Biochemist: The target is a thioredoxin family protein from Chitinophagaceae, and the binder is a designed minibinder of 94 residues.
Target sequence: MYYDEYRRLIDAFLMVGKSTAKRESESLVEYSKLNVVRMNRLDKTTEIIPELRERISEISAPQTWLVLTEGWCGDAAQIVPVLNKIAELNSNIQLKFLLRDEHLELMNQYLTNGKSQSIPKLVVLDEHNNELFNWGPRPHALQELFYHMKANAMNNDSIKEEIHKWYAKDKTVSIQKDLLALLQDSL
Starting binder sequence: NDEDEGLDLEQVYQLIDELAGRLVMHNKGNKQIMALLRELIEALKKADATGDVADMKRVVEVLEQLAEVAPKERKDLRKAARLLRKKIAEKEAQ

Here is the predicted structure of the unmutated complex.
Amino acid sequence: MYYDEYRRLIDAFLMVGKSTAKRESESLVEYSKLNVVRMNRLDKTTEIIPELRERISEISAPQTWLVLTEGWCGDAAQIVPVLNKIAELNSNIQLKFLLRDEHLELMNQYLTNGKSQSIPKLVVLDEHNNELFNWGPRPHALQELFYHMKANAMNNDSIKEEIHKWYAKDKTVSIQKDLLALLQDSL
Amino acid sequence: NDEDEGLDLEQVYQLIDELAGRLVMHNKGNKQIMALLRELIEALKKADATGDVADMKRVVEVLEQLAEVAPKERKDLRKAARLLRKKIAEKEAQ
């Protein structure tokens, strides 16, 4: 589905008191509403850095940018609007979204560290559907911080709080720098 | 702390988003807090969309109501309300 369809799907689920989760809880629904607030803000405020804007303009052949995501995922809320802003720069980029829990067979081909079904996961395909690269679930610097927090036995709620603070300070810059490096390597 | 005094309006909203997320995680099953949290999220969505002082004041009201009933987060809730009140005052002076 396209970005506008993905956003409308989330809104439709929330209208009936649901997130995109298979098993609902009141907290997941409220957290998914917060993710909508965050995505709305990023839609307005995200600016693509000049180096990435230039590299995106050089893409002359069709690419599919496929994203495995869910409405309850906090990392997805911080990343998906940025991916949409990038895709808007070049009509050769076709950005599409899949719900992870509806596409587990595909998700299992893109496990983080060969083990976890972590989202969001971006898979970039050329016009022949060959993988150019994949990326996710987080910017490299944040993923390293996440592993450090897990190694220090921080509880999951404290980890989520630290991750959110990190995104707020980073202001999308590390997402864009990671993608720029991957796009440059795929030339 | 004193580092938060230099925040712009977007950063104040991000602070409130973070605090709302903590409230969701720490107060599962507390009906009073969860009801006020739903009000906060709706007020925040509207204030961020409109930029209107009336909508910003509604966010402050709900933050203060939460501070009365959420002792674990009370200090941070009162701080967020104060920071947003400062932004309201700056906007009213323009």
Where does the binder sit?

Structural biologist: On two stretches of target helix, one running from about Glu26 to Thr45 and the other from Asp157 to Lys169, with Lys171 in the loop just beyond. The surface is mostly charged. Acids such as Glu26, Glu30, Asp157 and Glu161 share it with bases such as Arg38, Arg41, Lys44 and Lys165, and there are small greasy patches at Leu34 and Val37. The binder covers it with its second and third helices. All of this is computed, not measured: a model predicts each complex, and an edit's effect is the difference between the interface scores of the predicted structures.

Biochemist: Start in helix 2. What consequence does isoleucine in place of Val24 have for binding?

Structural biologist: Binding is predicted to become stronger, so Ile24 is carried forward. Val24 lies against the target's Ser27 and Glu30. Isoleucine keeps both contacts and adds Tyr31, probably because it is slightly larger and just as greasy.

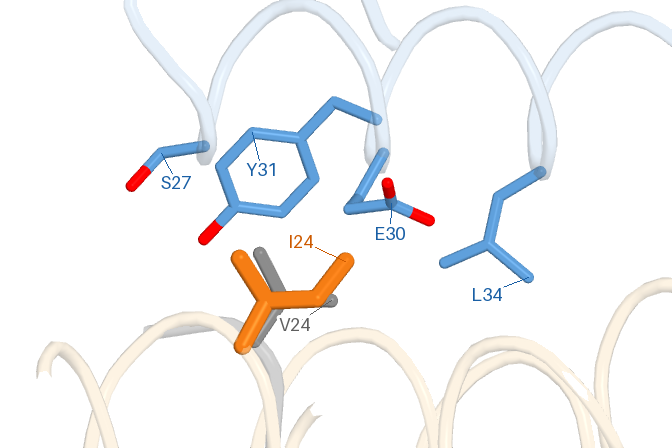
Isoleucine (orange) in place of Val24 (gray), with the target's Ser27, Glu30, Tyr31 and Leu34 in blue. Each close-up shows one of several predicted models, with close polar atoms joined by dashes; only those that persist from model to model count as bonds in the text.

Biochemist: Now three edits at once: leucine in place of Asp8, glutamine in place of Ile24 and valine in place of Ile41. Is this variant worse at binding than the running best?

Structural biologist: Yes, far worse by prediction, and the running best stands. Asp8 had a salt bridge to the target's Lys171, Ile24 had its three contacts, and Ile41 in helix 3 covered Lys33 and Leu34. The model no longer places the binder with confidence, so there are no new contacts to read. Losing a charge pair and putting a polar group at 24 could both matter, but the edits can't be separated.

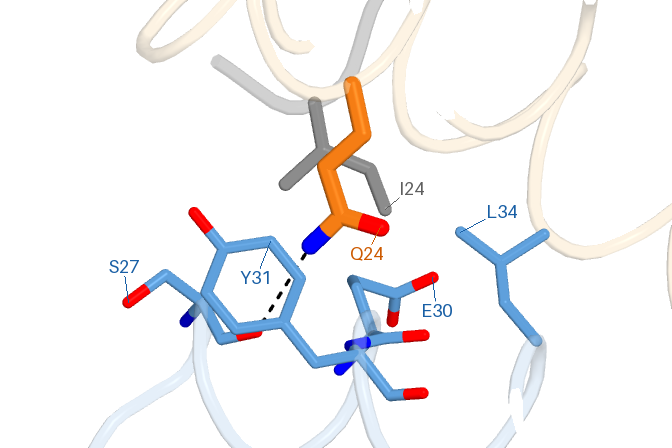
Glutamine in place of Ile24, shown with the target's Ser27, Glu30, Tyr31 and Leu34.

Biochemist: Does glutamate in place of Tyr13 help or hurt?

Structural biologist: It hurts, according to the model, and Tyr13 stays. Tyr13, in helix 2, only grazes the target's Arg41, whereas glutamate forms a salt bridge with it. On contacts alone that looks like a gain, so they don't explain the result. Perhaps the aromatic ring does something that a charge pair can't replace.

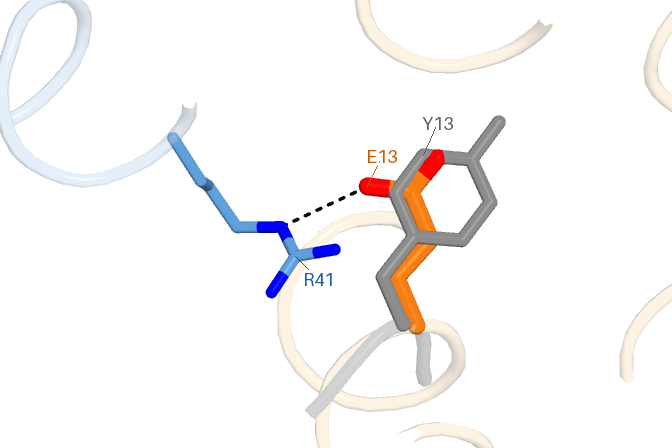
Glutamate in place of Tyr13, beside the target's Arg41.

Biochemist: Back to position 24. What does alanine in place of Ile24 do to binding?

Structural biologist: Binding is predicted to become much weaker, so Ile24 remains. Alanine still meets Glu30 but loses Ser27 and Tyr31. A few contacts appear elsewhere, including a hydrogen bond from the Gln11 side chain to the backbone of the target's Ala168, yet they don't make up for it. The likely reason is size: alanine is too small to fill the space.

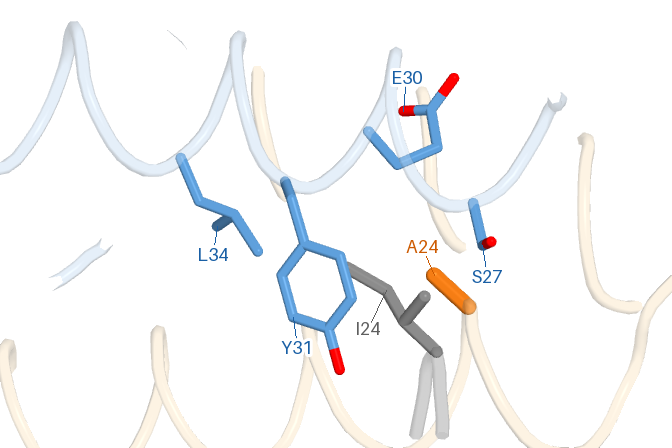
Alanine in place of Ile24, with Ser27, Glu30, Tyr31 and Leu34 of the target.

Biochemist: Is the variant with leucine in place of Tyr13 worse at binding than the running best?

Structural biologist: Yes, it is predicted to be worse, and Tyr13 is kept. Leucine touches Arg41 as lightly as tyrosine did. The visible losses are in helix 3, where Leu44 comes off the target's Val37 and Asp48 gives up its salt bridge to Lys44. Leucine is greasy but not aromatic, so this too fits a preference for the ring, though that is only an inference.

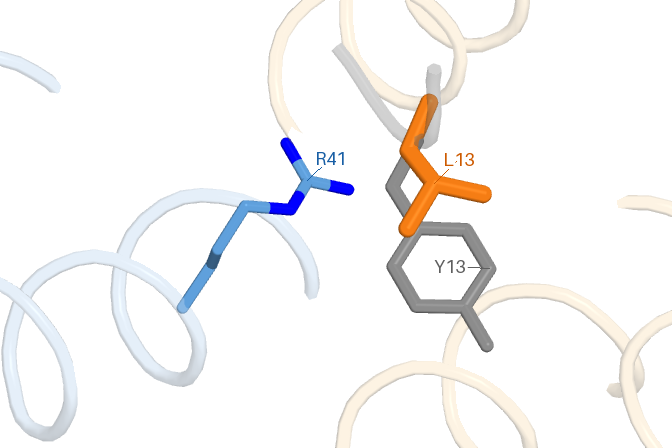
Leucine in place of Tyr13, near the target's Arg41.

Biochemist: Another set of three: asparagine in place of Gln14, glutamate in place of Ile24 and isoleucine in place of Leu44. Does it help or hurt?

Structural biologist: It hurts badly in the prediction, and none of the three is kept. Gln14 had rested on the target's Arg41 and Ala168, Ile24 on Ser27, Glu30 and Tyr31, and Leu44 on Val37. The binder's placement is again uncertain. A glutamate at 24 would sit near the target's Glu30, where like charges repel, but the blame can't be assigned to one edit.

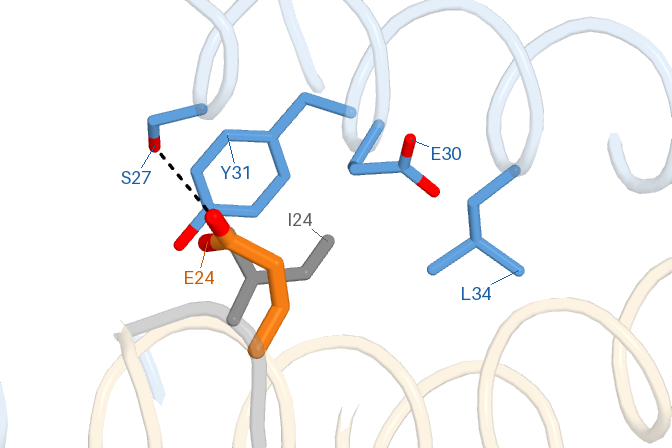
Glutamate in place of Ile24, facing Ser27, Glu30, Tyr31 and Leu34 on the target.

Biochemist: What consequence does lysine in place of Glu10 have?

Structural biologist: Binding is expected to become far weaker, so Glu10 stays. Glu10, early in helix 2, lies along the target's Arg41 and Thr45 and hydrogen-bonds to Thr45. Lysine keeps only a contact with Thr45, and the nearby salt bridge from Asp8 to Lys171 goes too. The probable cause is the reversed charge, which puts a positive group where Arg41 had an acid for a neighbor.

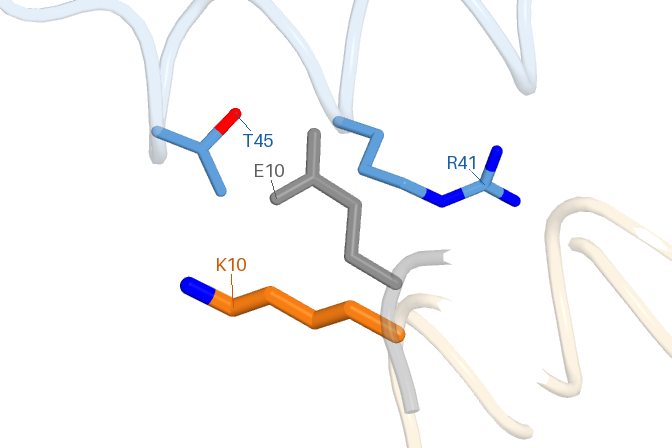
Lysine in place of Glu10, with the target's Arg41 and Thr45.

Biochemist: In helix 3, is the variant with phenylalanine in place of Lys45 worse than the running best?

Structural biologist: Yes, worse by the model's estimate, and Lys45 is retained. Both side chains lie on the target's Val37, so the greasy ring gains nothing obvious there. Farther off, Glu10 picks up a salt bridge with Arg41 but loses its hydrogen bond to Thr45, and Asp8 lets go of Lys171. Those mixed changes don't clearly account for the drop.

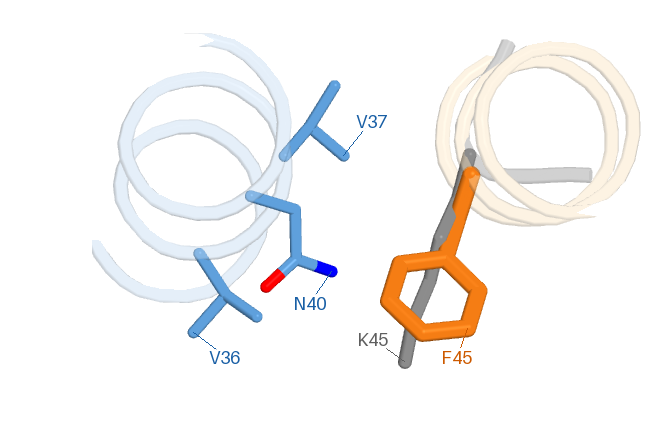
Phenylalanine in place of Lys45, with Val36, Val37 and Asn40 of the target.

Biochemist: Does methionine in place of Gln11 help or hurt?

Structural biologist: Neither; predicted binding is about the same, and Gln11 is kept. Gln11 lies against the target's Lys171, while methionine only brushes it, and the salt bridge from Asp8 to Lys171 disappears. Contacts alone would suggest a loss, so they don't explain the tie. This edge of the interface may simply count for little.

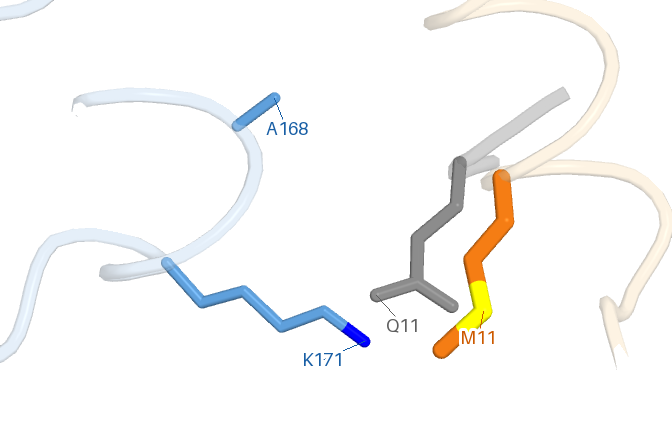
Methionine in place of Gln11, beside the target's Ala168 and Lys171.

Biochemist: What does isoleucine in place of Glu18 do to binding?

Structural biologist: Binding is predicted to become stronger, and Ile18 joins Ile24 in the running best. Glu18, mid-helix 2, touches the target's His164 and Lys165. Isoleucine touches both and Glu161 as well. Arg22 now comes near Lys165, a like charge, which is a small cost. The gain plausibly comes from a greasy side chain covering more of the surface than the acid did.

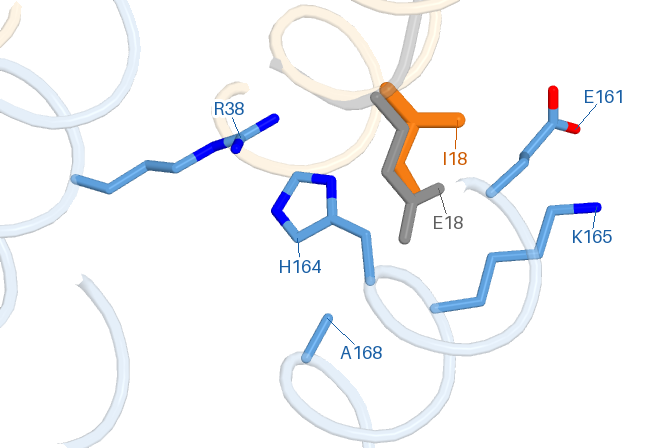
Isoleucine in place of Glu18, with the target's Arg38, Glu161, His164, Lys165 and Ala168.

Biochemist: Is histidine in place of Ile18 worse at binding than the new running best?

Structural biologist: Yes, it is modelled as worse, so Ile18 stays. Histidine holds Glu161 and His164 but drops Lys165. In helix 3, Met34 and Arg38 also lose their contacts with the target's Glu26, including Arg38's salt bridge. Histidine's greater polarity may suit this spot less well than a purely greasy side chain.

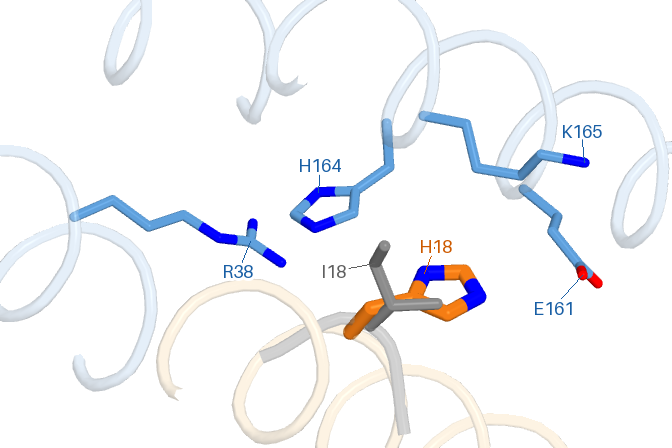
Histidine in place of Ile18, near Arg38, Glu161, His164 and Lys165 of the target.

Biochemist: Position 13 once more. Does lysine in place of Tyr13 help or hurt?

Structural biologist: It hurts, the model predicts, and tyrosine holds its place. Lysine only skims Arg41, just as tyrosine did, but Glu10 loses both Arg41 and Thr45, and Asp8 loses Lys171. Acid, greasy chain and base have now each been predicted to be worse here, and what they share is the missing aromatic ring.

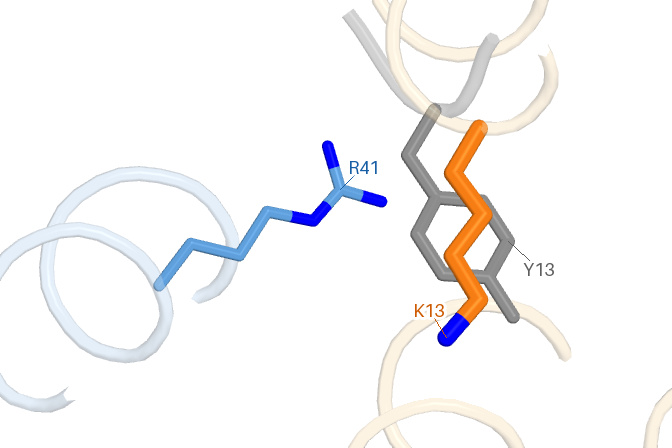
Lysine in place of Tyr13, with the target's Arg41.

Biochemist: Three together again: glutamine in place of Ile18, lysine in place of Met25 and tryptophan in place of Asp48. What is the consequence?

Structural biologist: Binding is predicted to become far weaker, and all three are dropped. Ile18 had its three contacts, Met25 touched the target's Asp157, and Asp48 made salt bridges with Arg41 and Lys44. The new pose can't be trusted. Swapping Asp48 for a neutral tryptophan gives up those charge pairs, a likely contributor, but the edits were not tested apart.

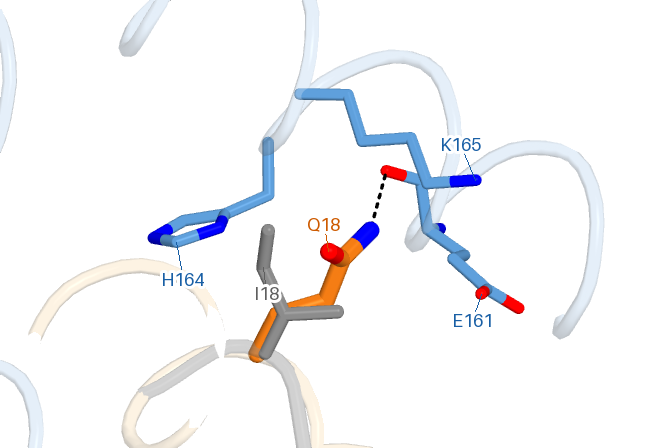
Glutamine in place of Ile18, with Glu161, His164 and Lys165 of the target.

Biochemist: Is isoleucine in place of Met34 worse than the running best?

Structural biologist: Yes, worse in the prediction, and Met34 remains. Methionine, in helix 3, lies against the target's Glu26, which isoleucine barely reaches. Both are greasy, so the shorter side chain is the likelier problem.

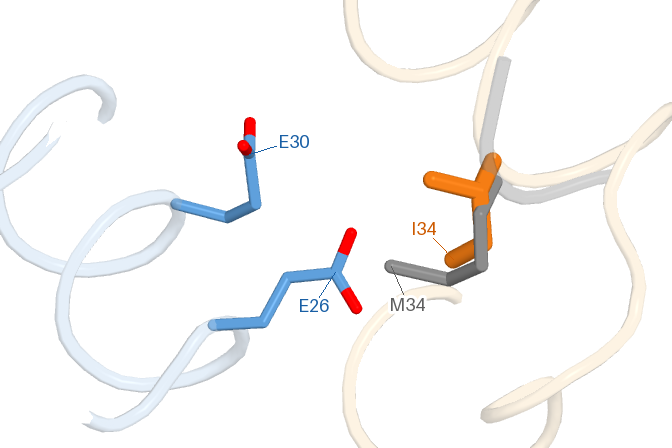
Isoleucine in place of Met34, beside the target's Glu26 and Glu30.

Biochemist: Does aspartate in place of Glu10 help or hurt?

Structural biologist: Neither, as far as the model can tell, and Glu10 is kept. Aspartate still lies on Arg41 but loses Thr45, hydrogen bond included. Next to the heavy predicted loss with lysine, this suggests that the negative charge matters more here than the contact with Thr45.

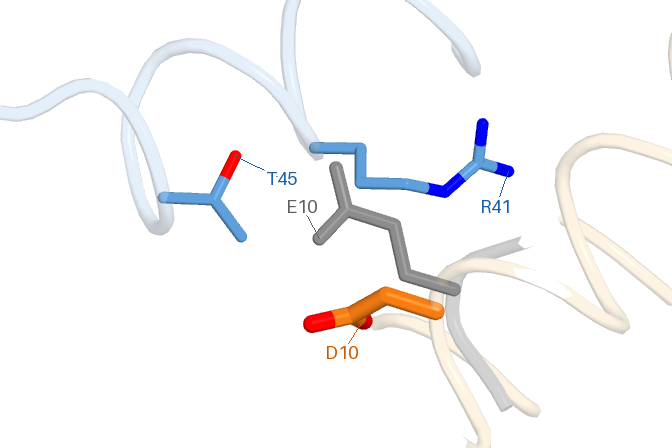
Aspartate in place of Glu10, with Arg41 and Thr45 of the target.

Biochemist: Phenylalanine in place of Lys45 was tried before Ile18 arrived. What does it do to binding now?

Structural biologist: Binding is again predicted to become weaker, and Lys45 stays. This time the ring reaches the target's Val36 as well as Val37, and still the design falls behind. The contacts don't show why, but extra greasy contact is evidently not enough here.

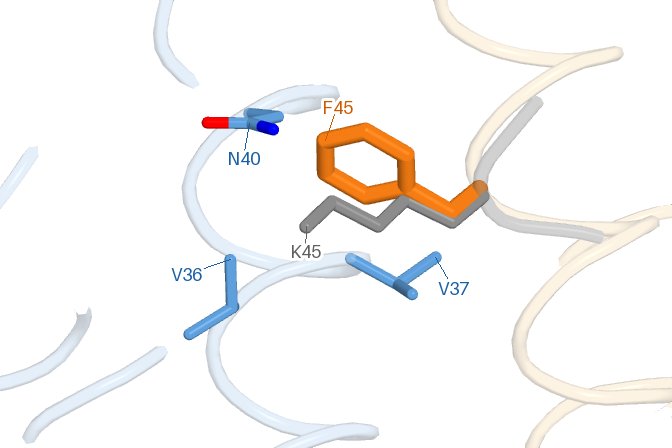
Phenylalanine in place of Lys45 in the design carrying Ile18, with the target's Val36, Val37 and Asn40.

Biochemist: One more set: glutamate in place of Asp17, arginine in place of Met25 and glutamine in place of Lys45. Is it worse than the running best?

Structural biologist: No, it is predicted to be better, and all three are carried forward. Asp17 paired with the target's Arg41; Glu17 pairs with Arg38 too. Met25 only touched Asp157, while Arg25 forms salt bridges with Asp157 and Glu161. Gln45 stays on Val37 and adds a hydrogen bond to Asn40. Opposite charges meeting is a reasonable explanation, but the three share the credit.

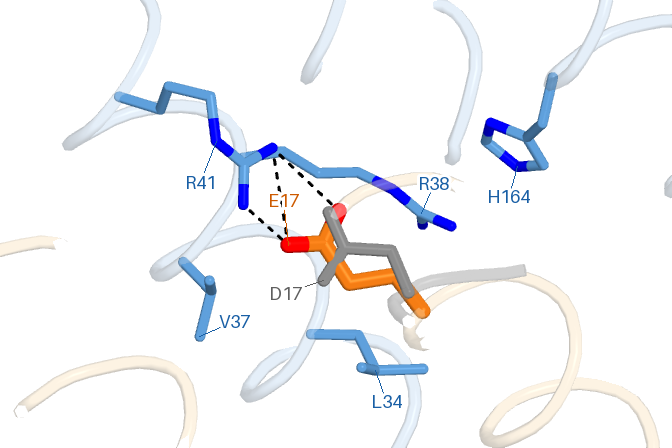
Glutamate in place of Asp17, with Leu34, Val37, Arg38, Arg41 and His164 of the target.

Biochemist: So which design comes out on top?

Structural biologist: This last one, with Glu17, Ile18, Ile24, Arg25 and Gln45. It is predicted to bind far better than the start, though whether it binds at all is unknown.
Final binder sequence: NDEDEGLDLEQVYQLIEILAGRLIRHNKGNKQIMALLRELIEALQKADATGDVADMKRVVEVLEQLAEVAPKERKDLRKAARLLRKKIAEKEAQ

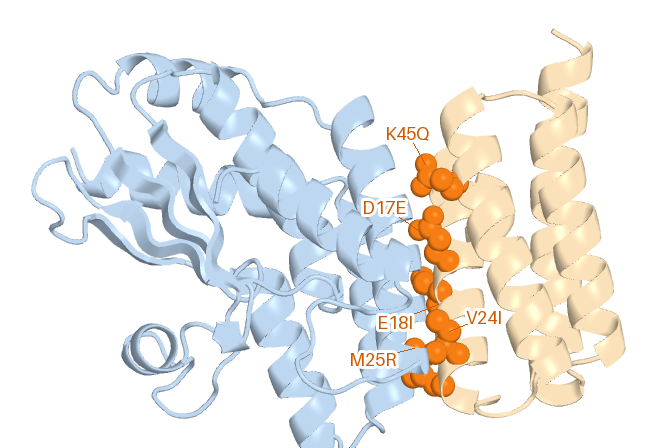
The whole final complex, target in pale blue and binder in pale orange, with the side chains that differ from the start as orange spheres.

Biochemist: What does this target want from a binder?

Structural biologist: The predictions favor greasy side chains at two points in helix 2. Position 24 wants isoleucine: valine is weaker and alanine far weaker, while glutamine and glutamate appeared only in failed sets. Position 18 also favors isoleucine, over glutamate and histidine.

Around those, charge should oppose charge. Position 10 needs an acid facing Arg41; aspartate serves about as well as glutamate, and lysine is predicted to be very poor. Glu17 facing Arg38 and Arg41, and Arg25 facing Asp157 and Glu161, look favorable but were tested only together. Lysine at 25 came in a failed set, so its own effect is unknown. Asp48, paired with Arg41 and Lys44, is worth keeping, though its replacement was never tested alone.

Keep Tyr13, since three different replacements are predicted to be worse, and keep methionine at 34 rather than isoleucine. At 45, avoid phenylalanine; glutamine is promising but unproven by itself. Position 11 seems tolerant. Above all, a new contact is not a gain in itself: the salt bridge from Glu13 and the wider reach of Phe45 both came with weaker predicted binding.